User: The target is a cupin domain-containing protein from Actinomycetota.

Target sequence: MAGFDLVHLDDFERPFPKWALARKSLNLTSFGMNVVELPPGETIPEHDETERDQEEVFVTLSGSATIVIDGQDHPAPAGTFVRLDPEPKRTVRNDGDDVATVLIVSAPRSSGYEPMSWA

Starting minibinder sequence: GEEELRRAVLKPFRKFVEDIPNTKEMQKFALRQIVESLTAKFPKEKETLEKVLRELIAEVEAQ

Structure prediction before any mutation:
């Protein structure tokens, strides 16, 4: 029988408290996944994903975040999804009063995934 | 001592850089976060941890 891994967010491996290595903790092999728990007033470093040519999605799971893309602020309250090509410079800032929990999903454009056509 | 604290910083740092974009800014961010966490656990070692951090940041900048 094919196996599975079931891991609560609190049990993910964390090299430091704000960063949960979800891919590593779930033994994912097909795409990347991280969770960032960002306290009020904090920002992760600005970066792009061109080195590995990755498409990314950020999801604000709780709290409220500001997604900064090429220097422009985009409000991202809980429930907001943003998809990013590898090239735009991106970062996340927490302008709110509560911890912002952000799920990050990524895969290189060369991953082999082909979207299915419906009808 | 200092060498032990340096290893305590480098162990989680290597795990972080294996799995995320390896830019200088991300490396420096990770080092600062790890030292902050260790300083909270070992407040008497604060000055030594700050020295280790400055040295590691300088190494990242020199790459």
């Amino acid at each position: 029988m094919a196996g599975f891994d079931l891991v609560h967010l609190d049990d993910f491996e964390r090299p430091f408290p704000k960063w949960a290595l979800a891919r590593k903790s779930l033994n994912l092999t097909s795409f990347g996944m991280n969770v960032v728990e960002l306290p009020p007033g904090e920002t992760i470093p600005e970066h792009d994903e061109t080195e590995r040519d990755q498409e990314e999605v950020f999801v604000t799971l709780s709290g409220s975040a500001t997604i900064v893309i090429d220097g422009q602020d985009h409000p991202a309250p809980a429930g907001t999804f943003v998809r990013l090509d590898p090239e735009p410079k991106r970062t996340v800032r927490n302008d709110g009063d509560d911890v912002a929990t952000v799920l990050i999903v990524s895969a290189p454009r060369s991953s082999g995934y082909e979207p299915m056509s419906w009808a | 001592g200092e060498e032990e604290l340096r290893r305590a910083v480098l162990k989680p740092f290597r795990k972080f850089v294996e799995d995320i974009p390896n830019t200088k800014e991300m490396q420096k961010f990770a080092l600062r976060q790890i030292v902050e966490s260790l300083t909270a656990k070992f407040p008497k070692e604060k000055e030594t941890l700050e020295k280790v951090l400055r040295e590691l940041i300088a190494e990242v900048e020199a790459q």

Reply: All structures and binding effects described here are computed predictions, not measurements.

User: Binder D19, in helix 1, touches target R23 and K24 and forms a salt bridge with R23. What does D19→E do?

Reply: The prediction is essentially unchanged, so the starting design remains the parent, the design on which variants are built. E19 keeps the salt bridge and now rests against target L21. Either acid seems able to pair with the arginine.

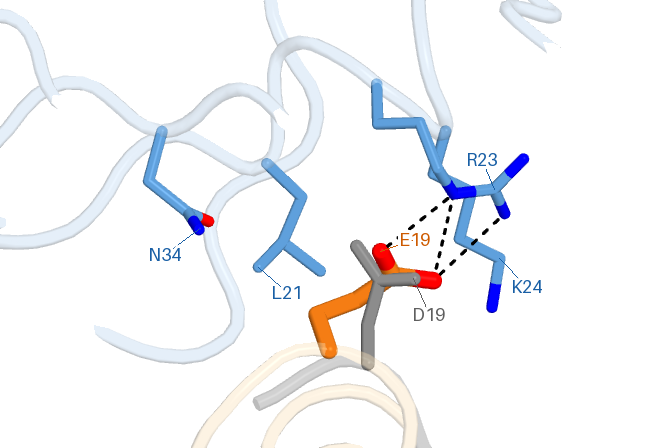
D19→E, with the old side chain in gray, the new one in orange, and target L21, R23, K24 and N34 in blue. Throughout, dashed lines are the polar contacts of just the one model drawn; some don't hold up in repeat predictions, and the text doesn't count them.

User: In helix 2, binder M26 contacts target P45 and H47, while binder Q33 touches target F16 and hydrogen-bonds to target K18. How does M26→L/Q33→M fare?

Reply: It is predicted to destabilize the complex severely. No reliable binding pose emerges, so contacts cannot explain the result. Methionine lacks glutamine's hydrogen-bonding amide, but either replacement could be responsible.

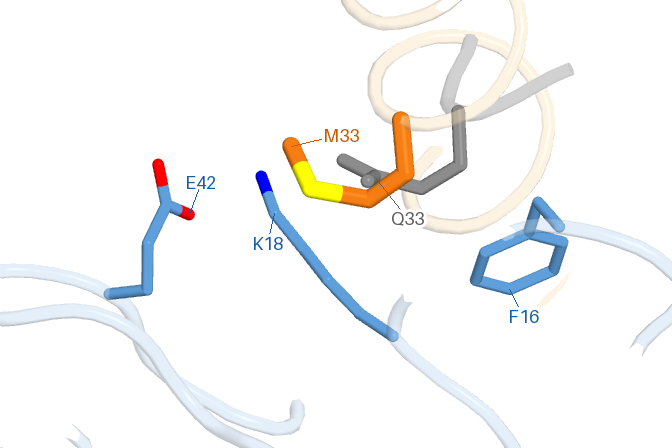
Q33→M beside target F16, K18 and E42.

User: What about M26→F alone, at that contact with target P45 and H47?

Reply: This variant comes out ahead in the prediction and becomes the parent. F26 keeps both contacts and adds target W19, while binder P21 gains a contact with target H47. The larger, flat ring probably covers this cluster of ring-shaped side chains better than methionine does.

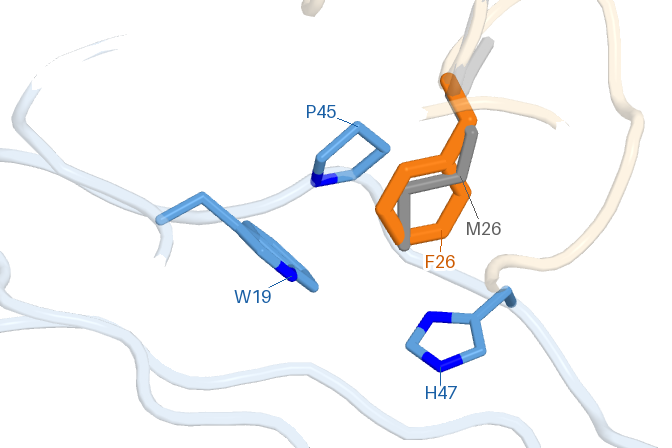
M26→F with target W19, P45 and H47.

User: Binder K15, in helix 1, forms a salt bridge with target E13, and binder F29, in helix 2, lies against target F16, W19 and P45. What happens with K15→R/F29→L?

Reply: The pair is computed to be about neutral and is not kept. R15 retains the bridge but meets the like charge of target K24. L29 touches only target P45, while binder F26 gains target I44 and binder A30 gains target F16. That extra packing may offset the lost ring.

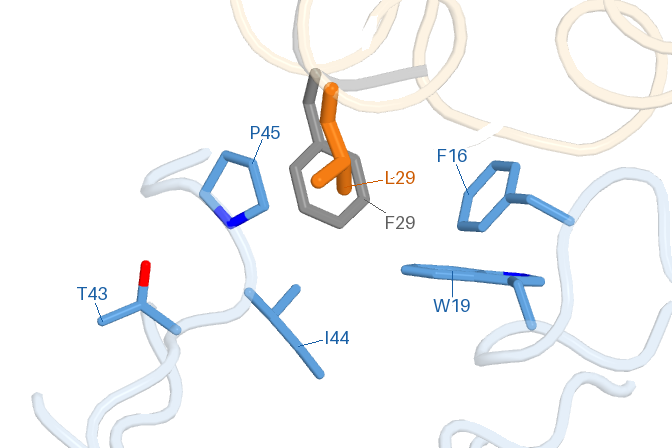
F29→L near target F16, W19, I44 and P45.

User: And K15→A/D19→E, changing the binder residues that pair with target E13 and R23?

Reply: Together they are predicted to stabilize the complex, and both join F26 in the parent. A15 only grazes the target, and binder E18 loses its salt bridge to target K24. E19 bridges to target R23, touches target L21 and adds a backbone hydrogen bond with target N34. D19→E alone was neutral in the starting design, so a smaller neighbor may help the glutamate settle, though neither replacement can take sole credit.

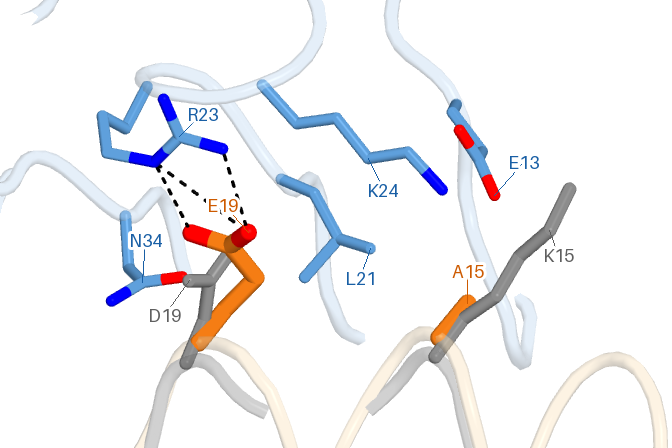
K15→A/D19→E with target E13, L21, R23, K24 and N34.

User: Binder I20, in the loop between the helices, touches target W19 and makes a backbone hydrogen bond with target R52. What does I20→W do?

Reply: It is computed to be strongly unfavorable. W20 still meets target W19, but the hydrogen bond disappears. The bulky indole may push the loop out of position.

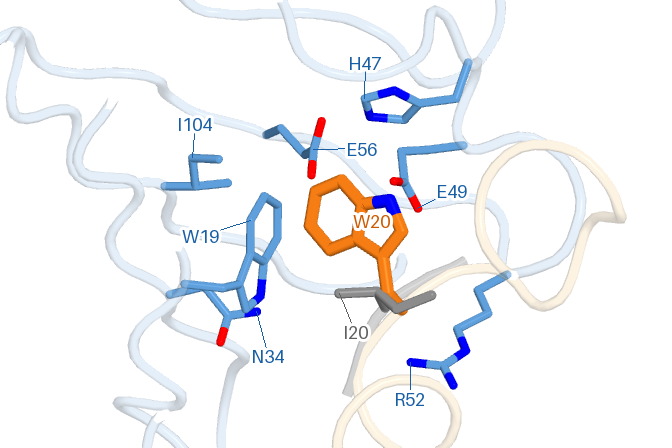
I20→W among target W19, N34, H47, E49 and R52.

User: Binder Q33 lies against target F16 and K18, hydrogen-bonding to the lysine. How does Q33→E compare?

Reply: The replacement is computed to be favorable and is carried into the parent. E33 keeps both contacts and forms a salt bridge with target K18. Adding a complementary charge with little change in shape apparently outweighs repulsion from nearby target E42.

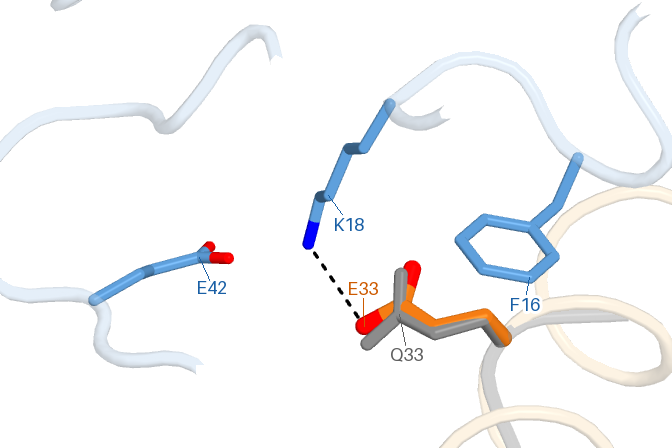
Q33→E beside target F16, K18 and E42.

User: Binder A15 only skims target E13, L21 and K24, while binder F29 contacts target F16, W19 and P45. What about A15→R/F29→E?

Reply: It comes out far behind in the prediction. R15 pairs with target E13 but sits close to target K24. E29 keeps target P45 and bridges to target K18, losing both aromatic partners. Binder E18 and E19 gain bridges to target K24, while E19 loses its bond with target N34. A charge in the hydrophobic patch is a plausible cause, although the two replacements are not separated here.

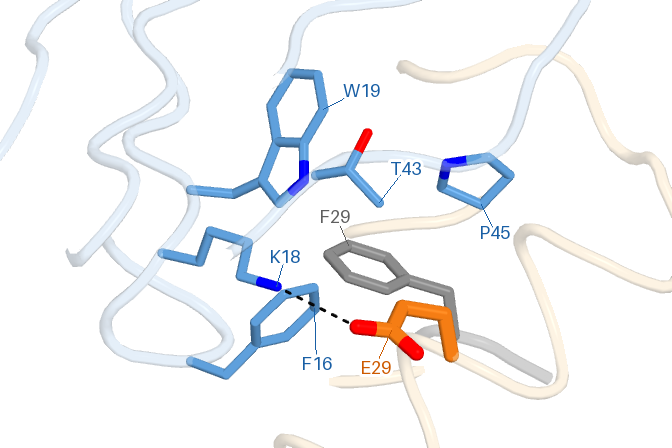
F29→E near target F16, K18, W19 and P45.

User: Binder I34, in helix 2, rests on target F16. What follows from I34→A?

Reply: This is predicted to destabilize the complex greatly. Alanine scarcely reaches target F16, and binder S37 loses target P17. Binder A30 now touches target F16 and binder E36 bridges to target K18, but these apparently cannot make up for isoleucine's hydrophobic bulk.

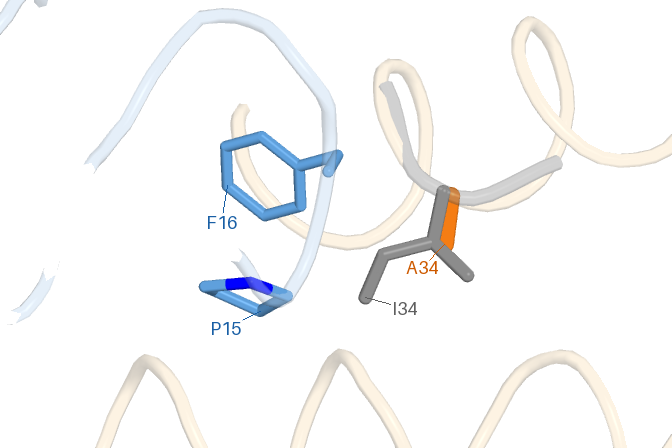
I34→A with target P15 and F16.

User: Binder loop residue N22 just brushes target E51. What does N22→H change?

Reply: The variant comes out level in the prediction, so the parent keeps N22. Histidine lies against target E51 and makes hydrogen bonds with it, one involving the backbone. These may merely replace bonds to water, leaving little net gain.

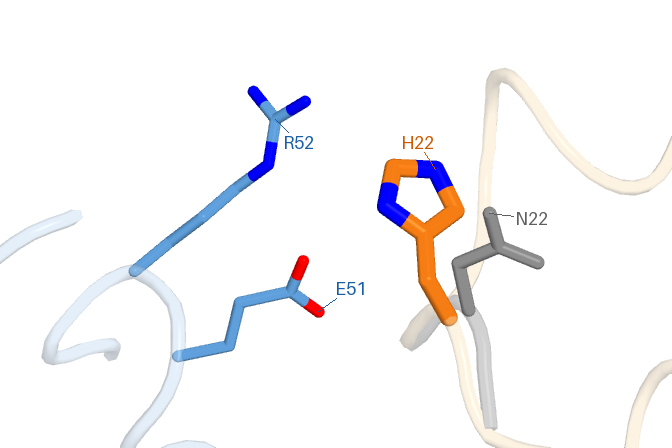
N22→H beside target E51 and R52.

User: The binder's own F16, in helix 1, contacts target P15, F16 and W19. How does F16→Y fare?

Reply: It is computed to be highly unfavorable. Tyrosine touches the same three residues, so the contacts do not explain the loss. One possibility is that its hydroxyl is buried without a hydrogen-bonding partner.

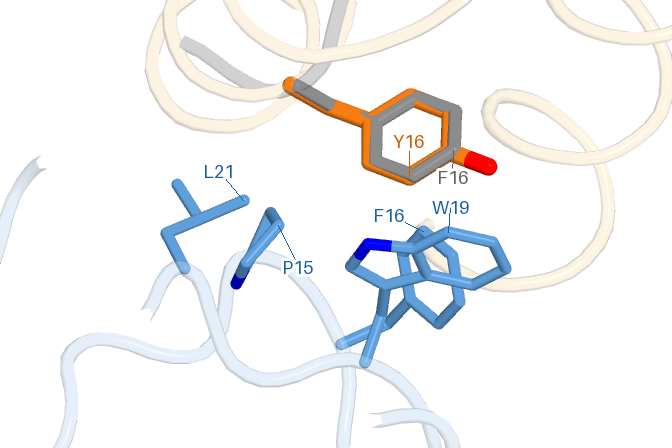
Binder F16→Y with target P15, F16, W19 and L21.

User: Binder E19 touches target L21, bridges to target R23 and has a backbone hydrogen bond with target N34. What about E19→K?

Reply: The prediction puts it far behind the parent. Lysine still touches target R23, but the bridge and the other contacts are gone. Turning an attraction into a repulsion between positive charges likely accounts for much of the drop.

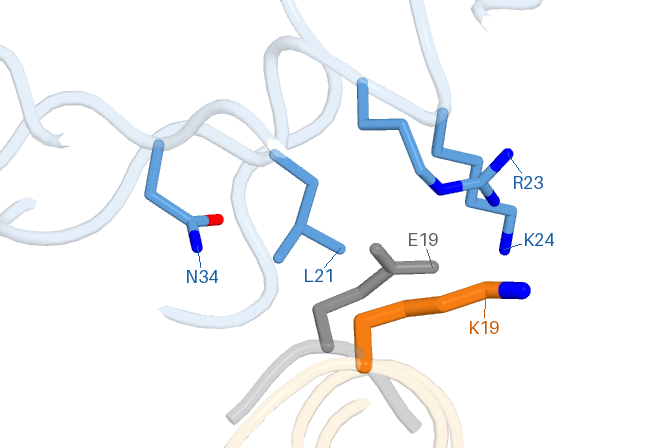
E19→K near target L21, R23, K24 and N34.

User: Binder P12, in helix 1, sits against target P15, and binder E33 touches target F16 and pairs with target K18. What does P12→A/E33→Q do?

Reply: The combination is predicted to destabilize the complex sharply. A12 still touches target P15, while Q33 returns from a salt bridge to a hydrogen bond. Undoing the favorable Q33→E probably contributes, but the share due to losing proline is unknown.

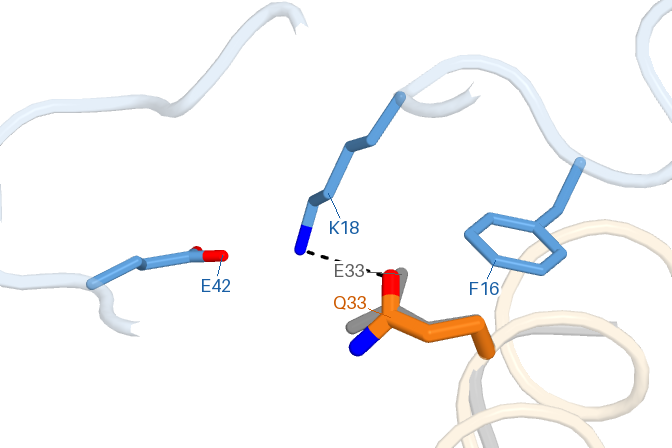
E33→Q with target F16, K18 and E42.

User: Binder F26 covers target W19, P45 and H47, and binder I34 meets target F16. How does F26→M/I34→A compare?

Reply: This pair is computed to be very unfavorable. M26 loses target W19, and A34 hardly reaches target F16. Binder E19 also loses its bond with target N34, and binder S37 its contact with target P17. Both replacements thin the hydrophobic packing, and the earlier single replacements suggest that each carries a cost.

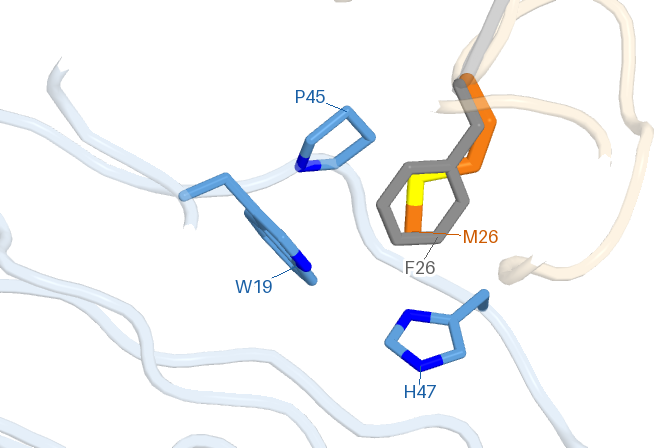
F26→M beside target W19, P45 and H47.

User: Binder F16 contacts target P15, F16 and W19, while binder P21, in the loop, touches target H47 and E49. What happens with F16→V/P21→K?

Reply: It comes out behind in the prediction. V16 keeps target P15 and F16 but loses W19. K21 keeps target H47 and forms a salt bridge with target E49, and binder E19 and I20 gain target K24 and L21, respectively. Losing the aromatic ring or proline's rigidity could outweigh those gains, and this variant cannot tell the two apart.

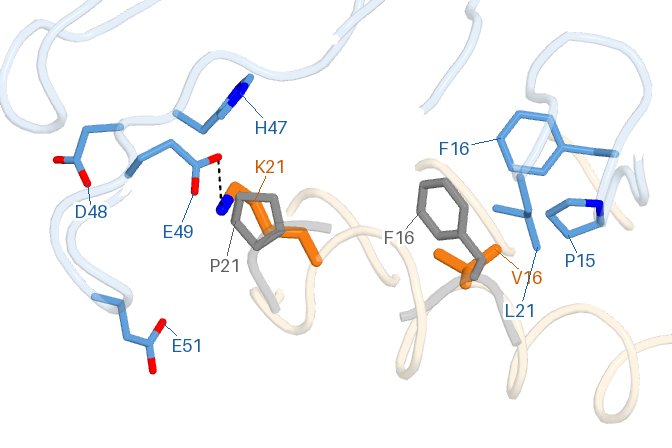
Binder F16→V/P21→K with target P15, F16, L21, H47 and E49.

User: What about E19→M, at the binder position that engages target L21, R23 and N34?

Reply: Methionine is predicted to destabilize the complex heavily. It lies against target L21, R23 and K24 but makes neither the salt bridge nor the backbone hydrogen bond. Taken with the lysine result, this suggests the position needs a negative charge, and that packing alone is insufficient.

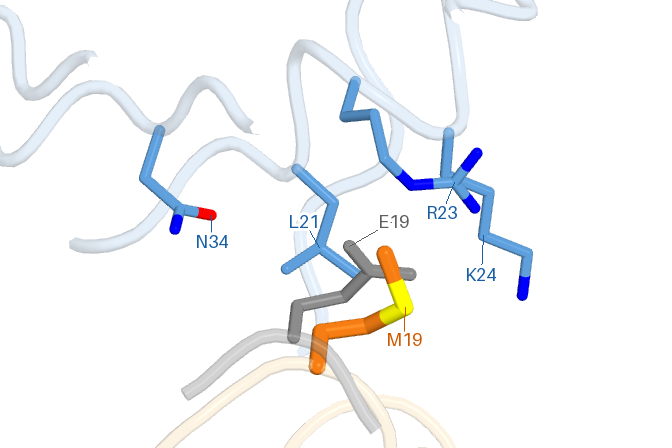
E19→M among target L21, R23, K24 and N34.

User: And F26→V, where the binder's ring meets target W19, P45 and H47?

Reply: That is computed to be unfavorable. Valine keeps only a glancing contact with target P45. It is hydrophobic, but probably too short to span the patch.

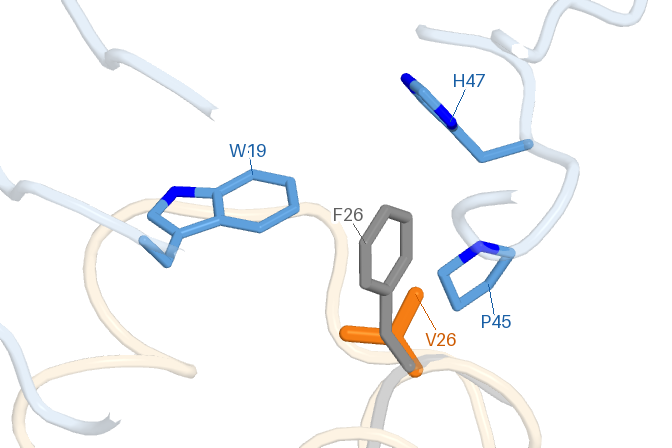
F26→V near target W19, P45 and H47.

User: Binder E33 touches target F16 and bridges to target K18, with target E42 close by. What does E33→R do?

Reply: Arginine comes out far behind in the prediction. It keeps target F16 and forms a salt bridge with target E42, but loses target K18. The two bridges do not seem interchangeable, perhaps because the target's lysine disfavors another positive charge nearby.

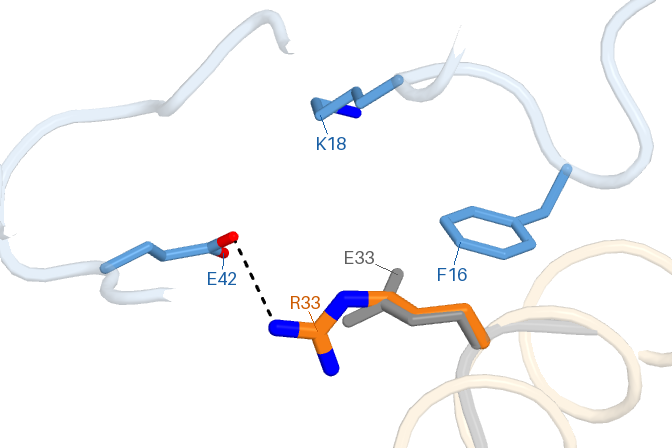
E33→R with target F16, K18 and E42.

User: Which design ranks highest overall?

Reply: The parent carrying K15→A/D19→E/M26→F/Q33→E does. It comes out far ahead of the starting design in the prediction, and its interface is modelled with confidence.

Final sequence: GEEELRRAVLKPFRAFVEEIPNTKEFQKFALREIVESLTAKFPKEKETLEKVLRELIAEVEAQ

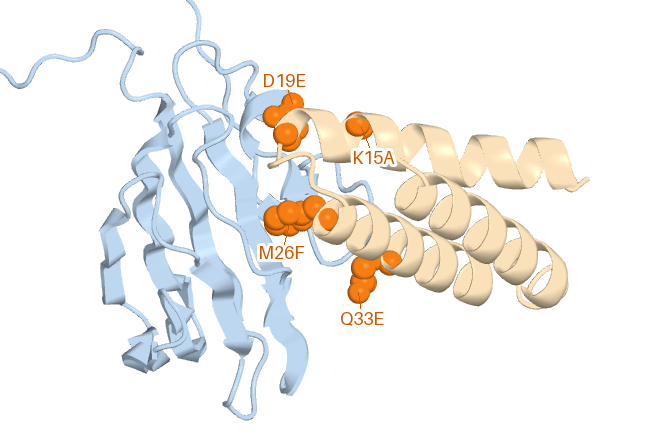
The whole final complex, with the target in pale blue, the binder in pale orange and the side chains that differ from the start as orange spheres.

User: What does this target want from a binder?

Reply: The predictions favor broad hydrophobic cover over target P15, F16, W19, P45 and H47. On the binder, that means phenylalanine at 16 and 26 and isoleucine at 20 and 34. Position 29 appears to need a hydrophobic side chain too, though the evidence comes only from paired replacements. Binder P12, P21 and S37 add further contacts, but none is varied alone.

Around this patch, the predictions favor two acids: binder E19 facing target R23, and binder E33 facing target K18. Alanine suffices at binder position 15 alongside E19, and extra hydrogen bonds at 22 bring no clear computed gain.

They disfavor small side chains at binder positions 26 and 34, tyrosine at 16, tryptophan at 20, and removing or reversing the charge at 19 or 33. New salt bridges elsewhere are not expected to compensate reliably for losing the central packing or either acid.